Biochemist: The target is a DUF7768 domain-containing protein from Selenomonas, possibly just one domain of it, and the binder is a nanobody.

The target sequence is: MNASFPIIYICSAYRNNPRVNIMRAREYCRFAVRRGCIPLAPHLLFPQFMSEEQDRELAIHMNFVLLRQCKELWAFGMEITEGMQMEIAKARSLCIPVRYYNTKCEEVVWG

The starting nanobody is: QVQLQESGGGLVQAGGSLRLSCAASGNTSSISVMGWYRQAPGKEREFVAAISWRGSTDYADSVKGRFTISRDNAKNTVYLQMNSLKPEDTAVYYCASDDTKYWGQGTQVTVSS

Modelled complex:
Amino acid sequence: MNASFPIIYICSAYRNNPRVNIMRAREYCRFAVRRGCIPLAPHLLFPQFMSEEQDRELAIHMNFVLLRQCKELWAFGMEITEGMQMEIAKARSLCIPVRYYNTKCEEVVWG
Amino acid sequence: QVQLQESGGGLVQAGGSLRLSCAASGNTSSISVMGWYRQAPGKEREFVAAISWRGSTDYADSVKGRFTISRDNAKNTVYLQMNSLKPEDTAVYYCASDDTKYWGQGTQVTVSS
Repeated sequence: MNASFPIIYICSAYRNNPRVNIMRAREYCRFAVRRGCIPLAPHLLFPQFMSEEQDRELAIHMNFVLLRQCKELWAFGMEITEGMQMEIAKARSLCIPVRYYNTKCEEVVWG
Repeated sequence: QVQLQESGGGLVQAGGSLRLSCAASGNTSSISVMGWYRQAPGKEREFVAAISWRGSTDYADSVKGRFTISRDNAKNTVYLQMNSLKPEDTAVYYCASDDTKYWGQGTQVTVSS
């Protein structure tokens, strides 16, 4: 089997309510897996060993390095946070397609 | 517009049990996470438990093993089974949806020693 599963950058809220947002992000990752993709969710990984207060700028840079390796960015949620806006803008500057989903993983169309 | 209605609060002795219910009505199709928060007198409102529409759960450490959150999708209702209640569980319990966008009016739980 060809193992070329597309890597998808999972973009969703984190900081304002990490407990619930981690729960949601895991579901978004499962959604990507069911669609035959490899989910990459740095906000599920980096907070385990990086401090939001001291490492935020570094974490943003590392997220952008990882985003370059992704085929698409999928943005989830009813609101686009400041952090999500930065990642979406970066994806667009890299000509990486952006898709939008609500919190139940239903695709929405934004003009 | 989502409307949340809590029920099941009351007075119970330490070691006892209560089951809270939260019925959601209105435009419920957008709700992905429902949860319970509580506020004791003189304290900040704190997280208790949450459940996603797919059934994933999370609990505050102070209630793990004693409280169970569950859902009935057909009734748009979420339950909080509270066992082995302690006086420090005394609080007003609030149901919330979409994290903290919609709140119920709260239901009082009082645990006597």

Where is the site?

Structural biologist: It spans the target's helical residues R19, V20, N21, M23, R24, E27, R30 and R34, and its loop residues N16, N17, T103, K104 and C105. Numbering runs sequentially along each chain, with no antibody scheme. Every structure and binding outcome here is a computer prediction rather than a measurement.

Biochemist: Taking the starting nanobody as the running best, would S32->D in CDR1 tighten or loosen its grip?

Structural biologist: Neither, the prediction suggests. Serine rests against the target's T103, while aspartate hydrogen-bonds to it and forms a salt bridge with the target's R24. The binder's S56 gains a hydrogen bond and its Y59 loses one, so gains and losses may cancel. The change is not kept.

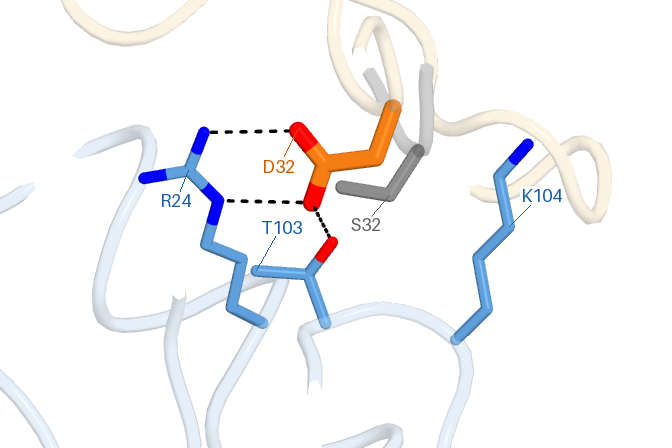
S32->D is shown with target R24, T103 and K104, with the old side chain gray, the new one orange and target residues blue. These views use one predicted model apiece and draw its polar contacts as dashes; the text follows the consensus of the predictions, so the two can differ.

Biochemist: Do S32->N, V33->I and W53->R together make a better binder?

Structural biologist: No, a worse one is predicted. The original residues lie against the target's T103, V20, R24 and K104. The variant has no reliable placement, and no single change can be blamed.

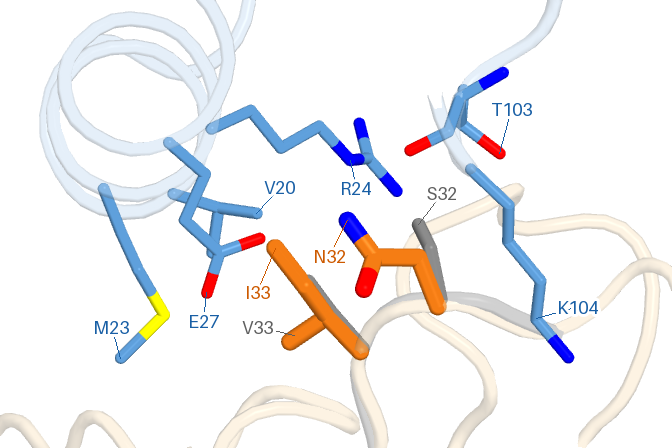
V33->I and S32->N are overlaid on the earlier pose, near target V20, R24 and T103.

Biochemist: Would S29->G, S32->T and V33->T, all in CDR1, improve it?

Structural biologist: Probably not; predicted binding is worse, and the docking is uncertain. Threonine puts a hydroxyl where valine meets the target's V20. Glycine may loosen the loop where S29's backbone bonds to the target's K104. Either could matter.

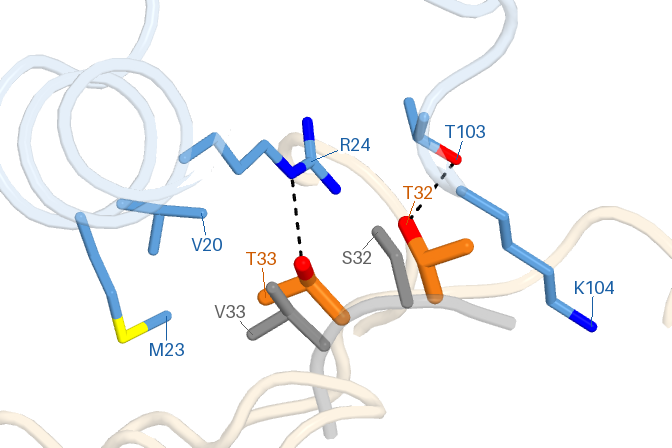
S32->T and V33->T appear with target V20, R24 and T103.

Biochemist: How would you classify R54->K in CDR2: enhancing, neutral or detrimental?

Structural biologist: Neutral for predicted affinity. Both side chains put a positive charge near the target's R34, so any repulsion presumably remains. Arginine stays.

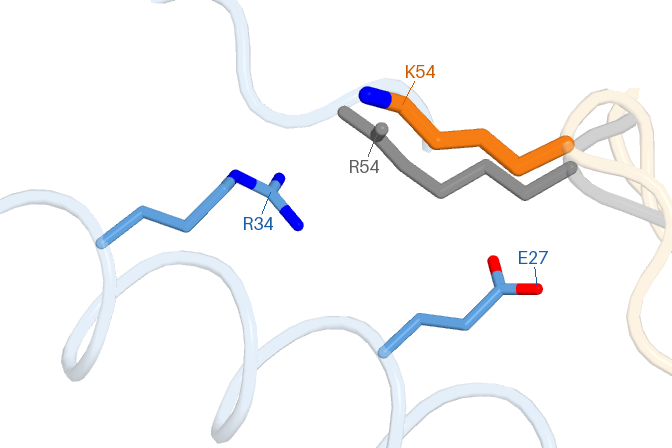
R54->K is drawn beside target E27 and R34.

Biochemist: What is the verdict on D58->W: tighter, looser or the same?

Structural biologist: Looser, as modelled, with no dependable pose. This CDR2 aspartate pairs with the target's R19 and leans on its M23. Tryptophan cannot make that salt bridge and may be too bulky.

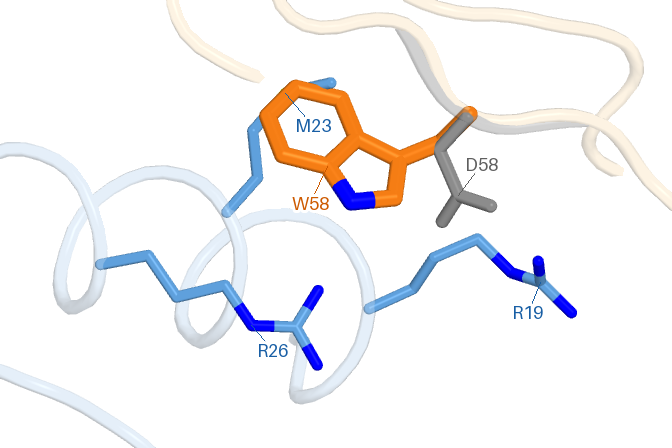
D58->W is overlaid on the earlier pose, near target R19 and M23.

Biochemist: Would T57->S, next door, tighten or loosen the grip?

Structural biologist: Likely neither, by the prediction. Both residues only graze the target's M23, so the methyl group seems to matter little. The starting nanobody remains the running best.

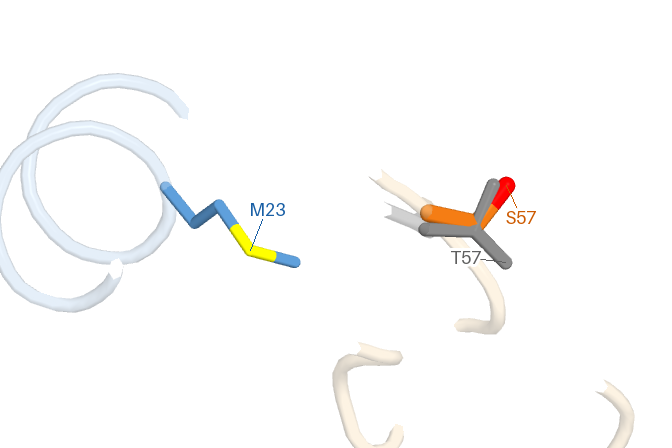
T57->S is shown with target M23.

Biochemist: Do S52->D, R54->D and S56->E in CDR2 make a better binder?

Structural biologist: No, it is expected to bind worse, and its position is unresolved. S52 hydrogen-bonds to the target's E27, and S56 brushes it. An acid at 54 might suit the target's R34, but clustering acids around E27 plausibly costs more.

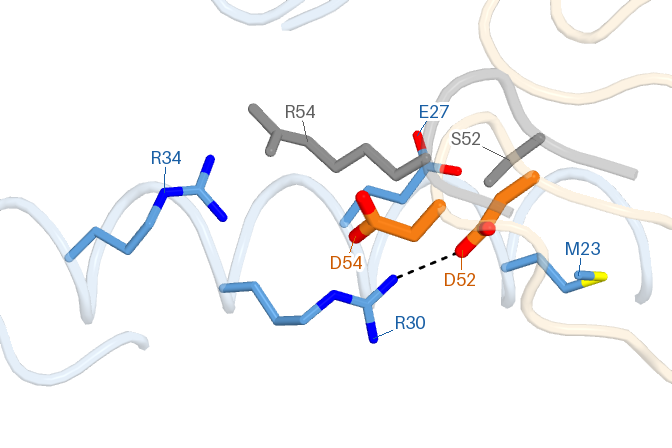
R54->D and S52->D appear with target E27, R30 and R34.

Biochemist: Would S52->I make the binder better?

Structural biologist: Probably yes, and the predicted gain is large. Serine's hydrogen bond to the target's E27 gives way to isoleucine nestling against M23, R24 and E27. Even charged residues have hydrocarbon stems, and with methionine they likely offer a nonpolar patch that serine is too small to cover. The binder's R54 also gains a salt bridge with E27. This becomes the running best.

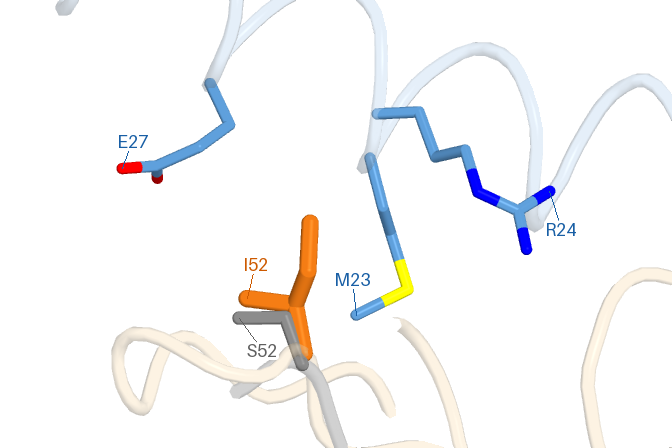
S52->I is drawn against target M23, R24 and E27.

Biochemist: On that background, is W53->E enhancing, neutral or detrimental?

Structural biologist: Strongly detrimental in the prediction, with no trustworthy pose. Tryptophan here lies along the target's K104 and hydrogen-bonds to the backbone of its T103. Glutamate might attract the lysine, but it lacks both the broad ring and the hydrogen-bond donor.

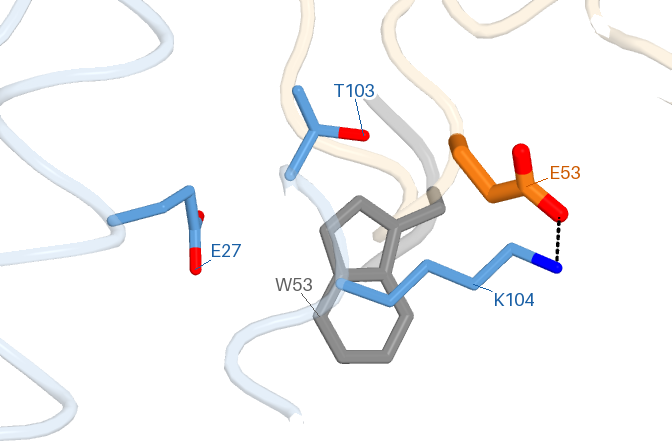
W53->E is shown with target E27, T103 and K104.

Biochemist: Your verdict on I52->D: tighter, looser or the same?

Structural biologist: Much looser, as computed, and the model cannot place it reliably. Aspartate probably forfeits isoleucine's nonpolar contact with the target's M23, R24 and E27, while bringing a negative charge up to that glutamate.

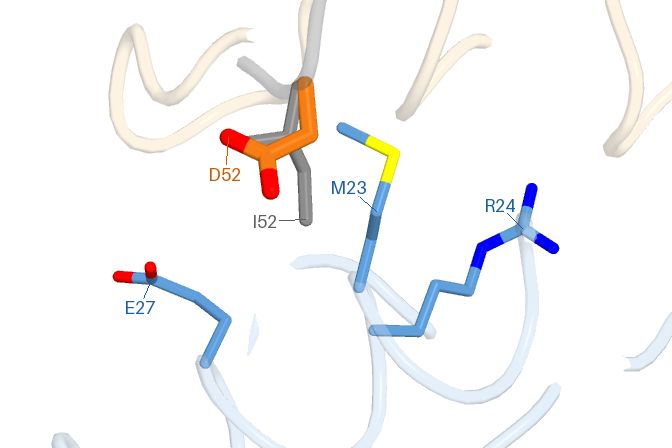
I52->D is overlaid on the earlier pose, near target M23, R24 and E27.

Biochemist: Would I51->P and I52->F in CDR2, with D99->S in CDR3, tighten or loosen the grip?

Structural biologist: Loosen it greatly, the model predicts, leaving the pose in doubt. I51 hardly reaches the target, but proline could distort the backbone. Phenylalanine may overfill isoleucine's spot, and serine gives up D99's salt bridge with the target's R24. Their effects can't be separated.

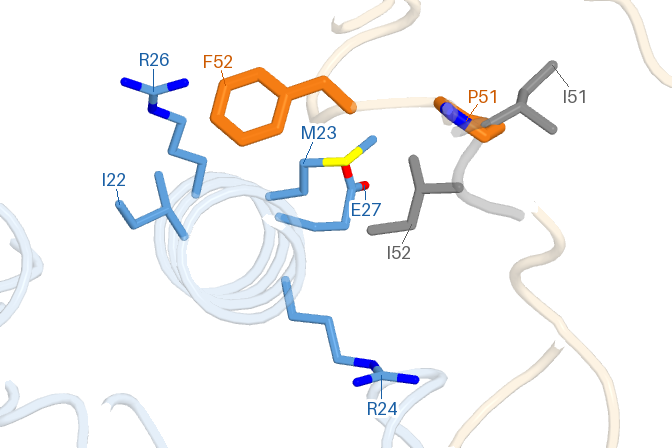
I52->F and I51->P are overlaid on the earlier pose, near target M23, R24 and E27.

Biochemist: Does S29->D make a better binder?

Structural biologist: No, it is predicted to be no different. Either residue bonds to the target's K104 through its backbone, which may explain the indifference. The binder's S56 picks up a hydrogen bond to the target's R30 without evident benefit. Serine stays.

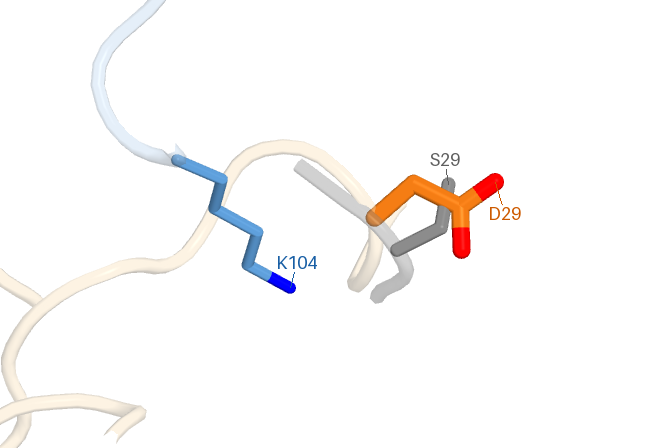
S29->D appears beside target K104.

Biochemist: Would S32->D improve the binder now that it carries I52?

Structural biologist: Probably yes; predicted binding improves. Serine's hydrogen bond with the target's R24 becomes a salt bridge, and aspartate rests against both T103 and K104. The binder's S56 bonds to the target's R30, while its D98 loses a salt bridge with R24. Since the same change is neutral in the starting nanobody, I52 may seat the binder so that the charge pair pays off. This is the new running best.

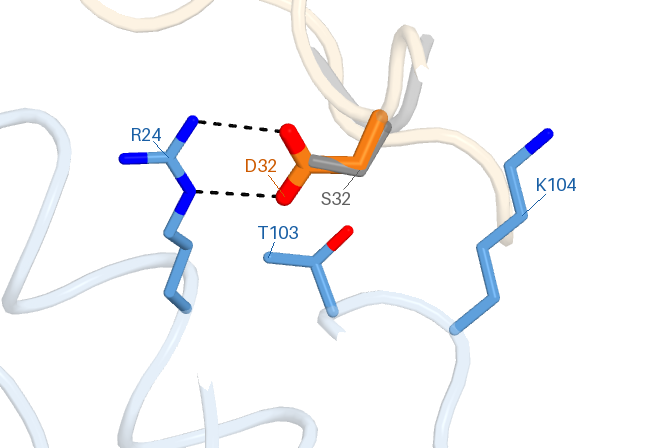
S32->D is drawn with target R24, T103 and K104.

Biochemist: Classify A50->S in CDR2: enhancing, neutral or detrimental?

Structural biologist: Highly detrimental to predicted affinity. Alanine sits against the target's M23, whereas serine scarcely meets it. The binder's I31 also loses its backbone bond to the target's K104, though S56 gains a bond to the target's E27. A hydroxyl seems ill suited to this nonpolar contact.

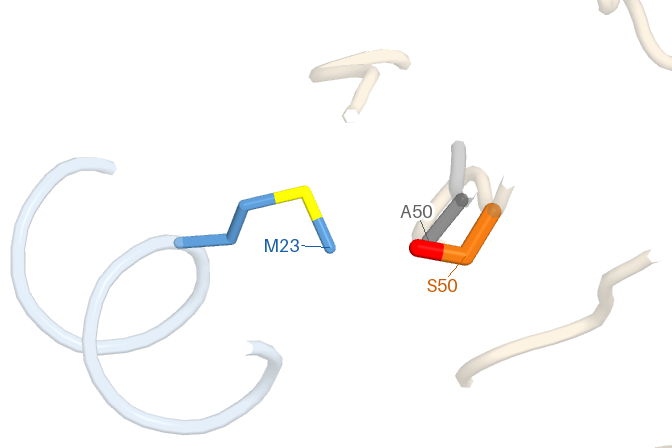
A50->S is shown beside target M23.

Biochemist: And I52->L, Y59->F and D99->E together: tighter, looser or the same?

Structural biologist: Far looser, in the prediction. Leucine meets the same target residues as isoleucine, and position 59 still just skims the target's R19. Glutamate keeps the salt bridge with the target's R24 and shifts a hydrogen bond from its N17 to its N16. The binder's I31 loses its backbone bond, but R54 and S56 gain contacts, so the contacts don't readily explain so large a drop.

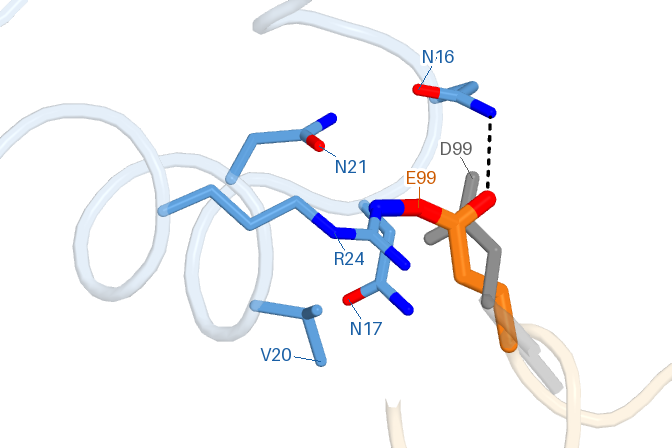
D99->E appears with target N16, N17 and R24.

Biochemist: Would I52->Y, W53->R and D98->E tighten or loosen the grip?

Structural biologist: Loosen it sharply, by the model, which finds no convincing pose. Tyrosine may crowd the patch around the target's M23, and arginine trades the tryptophan ring for a positive charge by the target's K104. D98 only grazes the target's R24. Any of them could contribute.

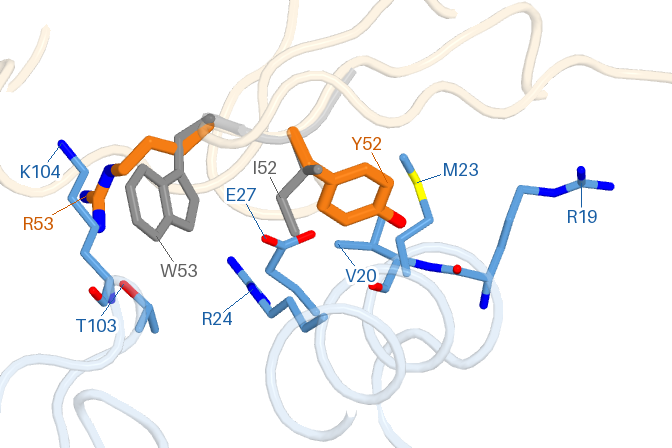
I52->Y and W53->R are overlaid on the earlier pose, near target M23, E27 and K104.

Biochemist: Does D98->I in CDR3, on its own, make a better binder?

Structural biologist: No, a much worse one is predicted, with uncertain docking. Aspartate's faint contact with the target's R24 doesn't account for that. Its charge may help at a distance, or it may support the loop's shape.

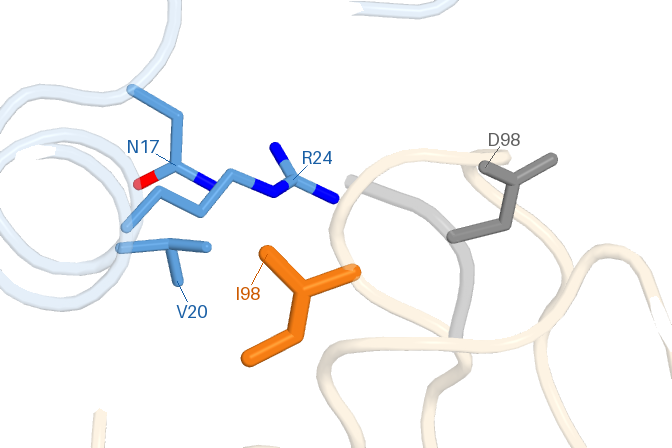
D98->I is overlaid on the earlier pose, near target N17, V20 and R24.

Biochemist: Would R54->K, Y59->F and T100->N make the binder better?

Structural biologist: Probably yes; it is predicted to bind better and becomes the running best. Lysine still lies against the target's E27 but loses arginine's salt bridge to it, and stays near the target's R34 without resting on it. Positions 59 and 100 only brush the target's R19 and N17, before and after. The contacts offer no clear reason, and no one change earns the credit.

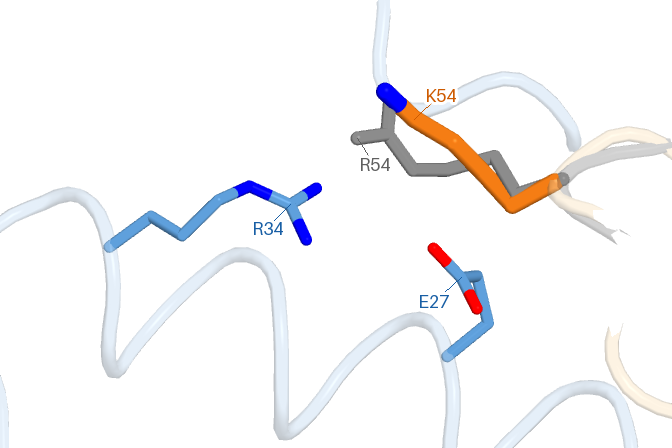
R54->K is drawn with target E27 and R34.

Biochemist: Which design comes out best overall?

Structural biologist: That one, carrying S32->D, S52->I, R54->K, Y59->F and T100->N. It is predicted to bind far better than the start, with a confidently modelled interface.

Its sequence is: QVQLQESGGGLVQAGGSLRLSCAASGNTSSIDVMGWYRQAPGKEREFVAAIIWKGSTDFADSVKGRFTISRDNAKNTVYLQMNSLKPEDTAVYYCASDDNKYWGQGTQVTVSS

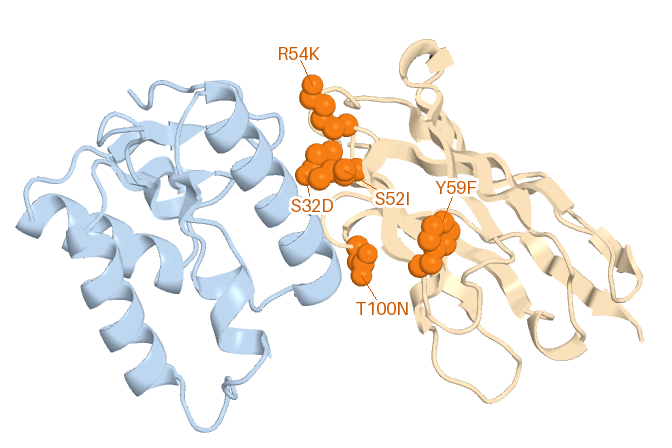
The whole final complex shows the target in pale blue, the binder in pale orange and the side chains that differ from the start as orange spheres.

Biochemist: So what does this target want from a binder?

Structural biologist: The predictions favor nonpolar cover for the helix around the target's M23, with isoleucine at binder position 52 and alanine at 50. The binder's V33 and framework F47 extend that cover to the target's V20 and R19. Tryptophan at 53 suits the target's T103 and K104 loop, which the backbone of binder residues 29 and 31 also holds.

Around that core, they favor aspartates facing the target's arginines: 58 for R19, and 32 and 99 for R24. Aspartate at 98 is worth keeping despite its slight contact. Binder positions 29 and 57 tolerate the small changes tried, and 54 takes arginine or lysine.

They disfavor acids at 52 or 53, a hydroxyl at 50, tryptophan at 58 and isoleucine at 98. Leucine and aromatics at 52 appear only alongside other changes, always with far worse predicted binding, so isoleucine is the supported choice there.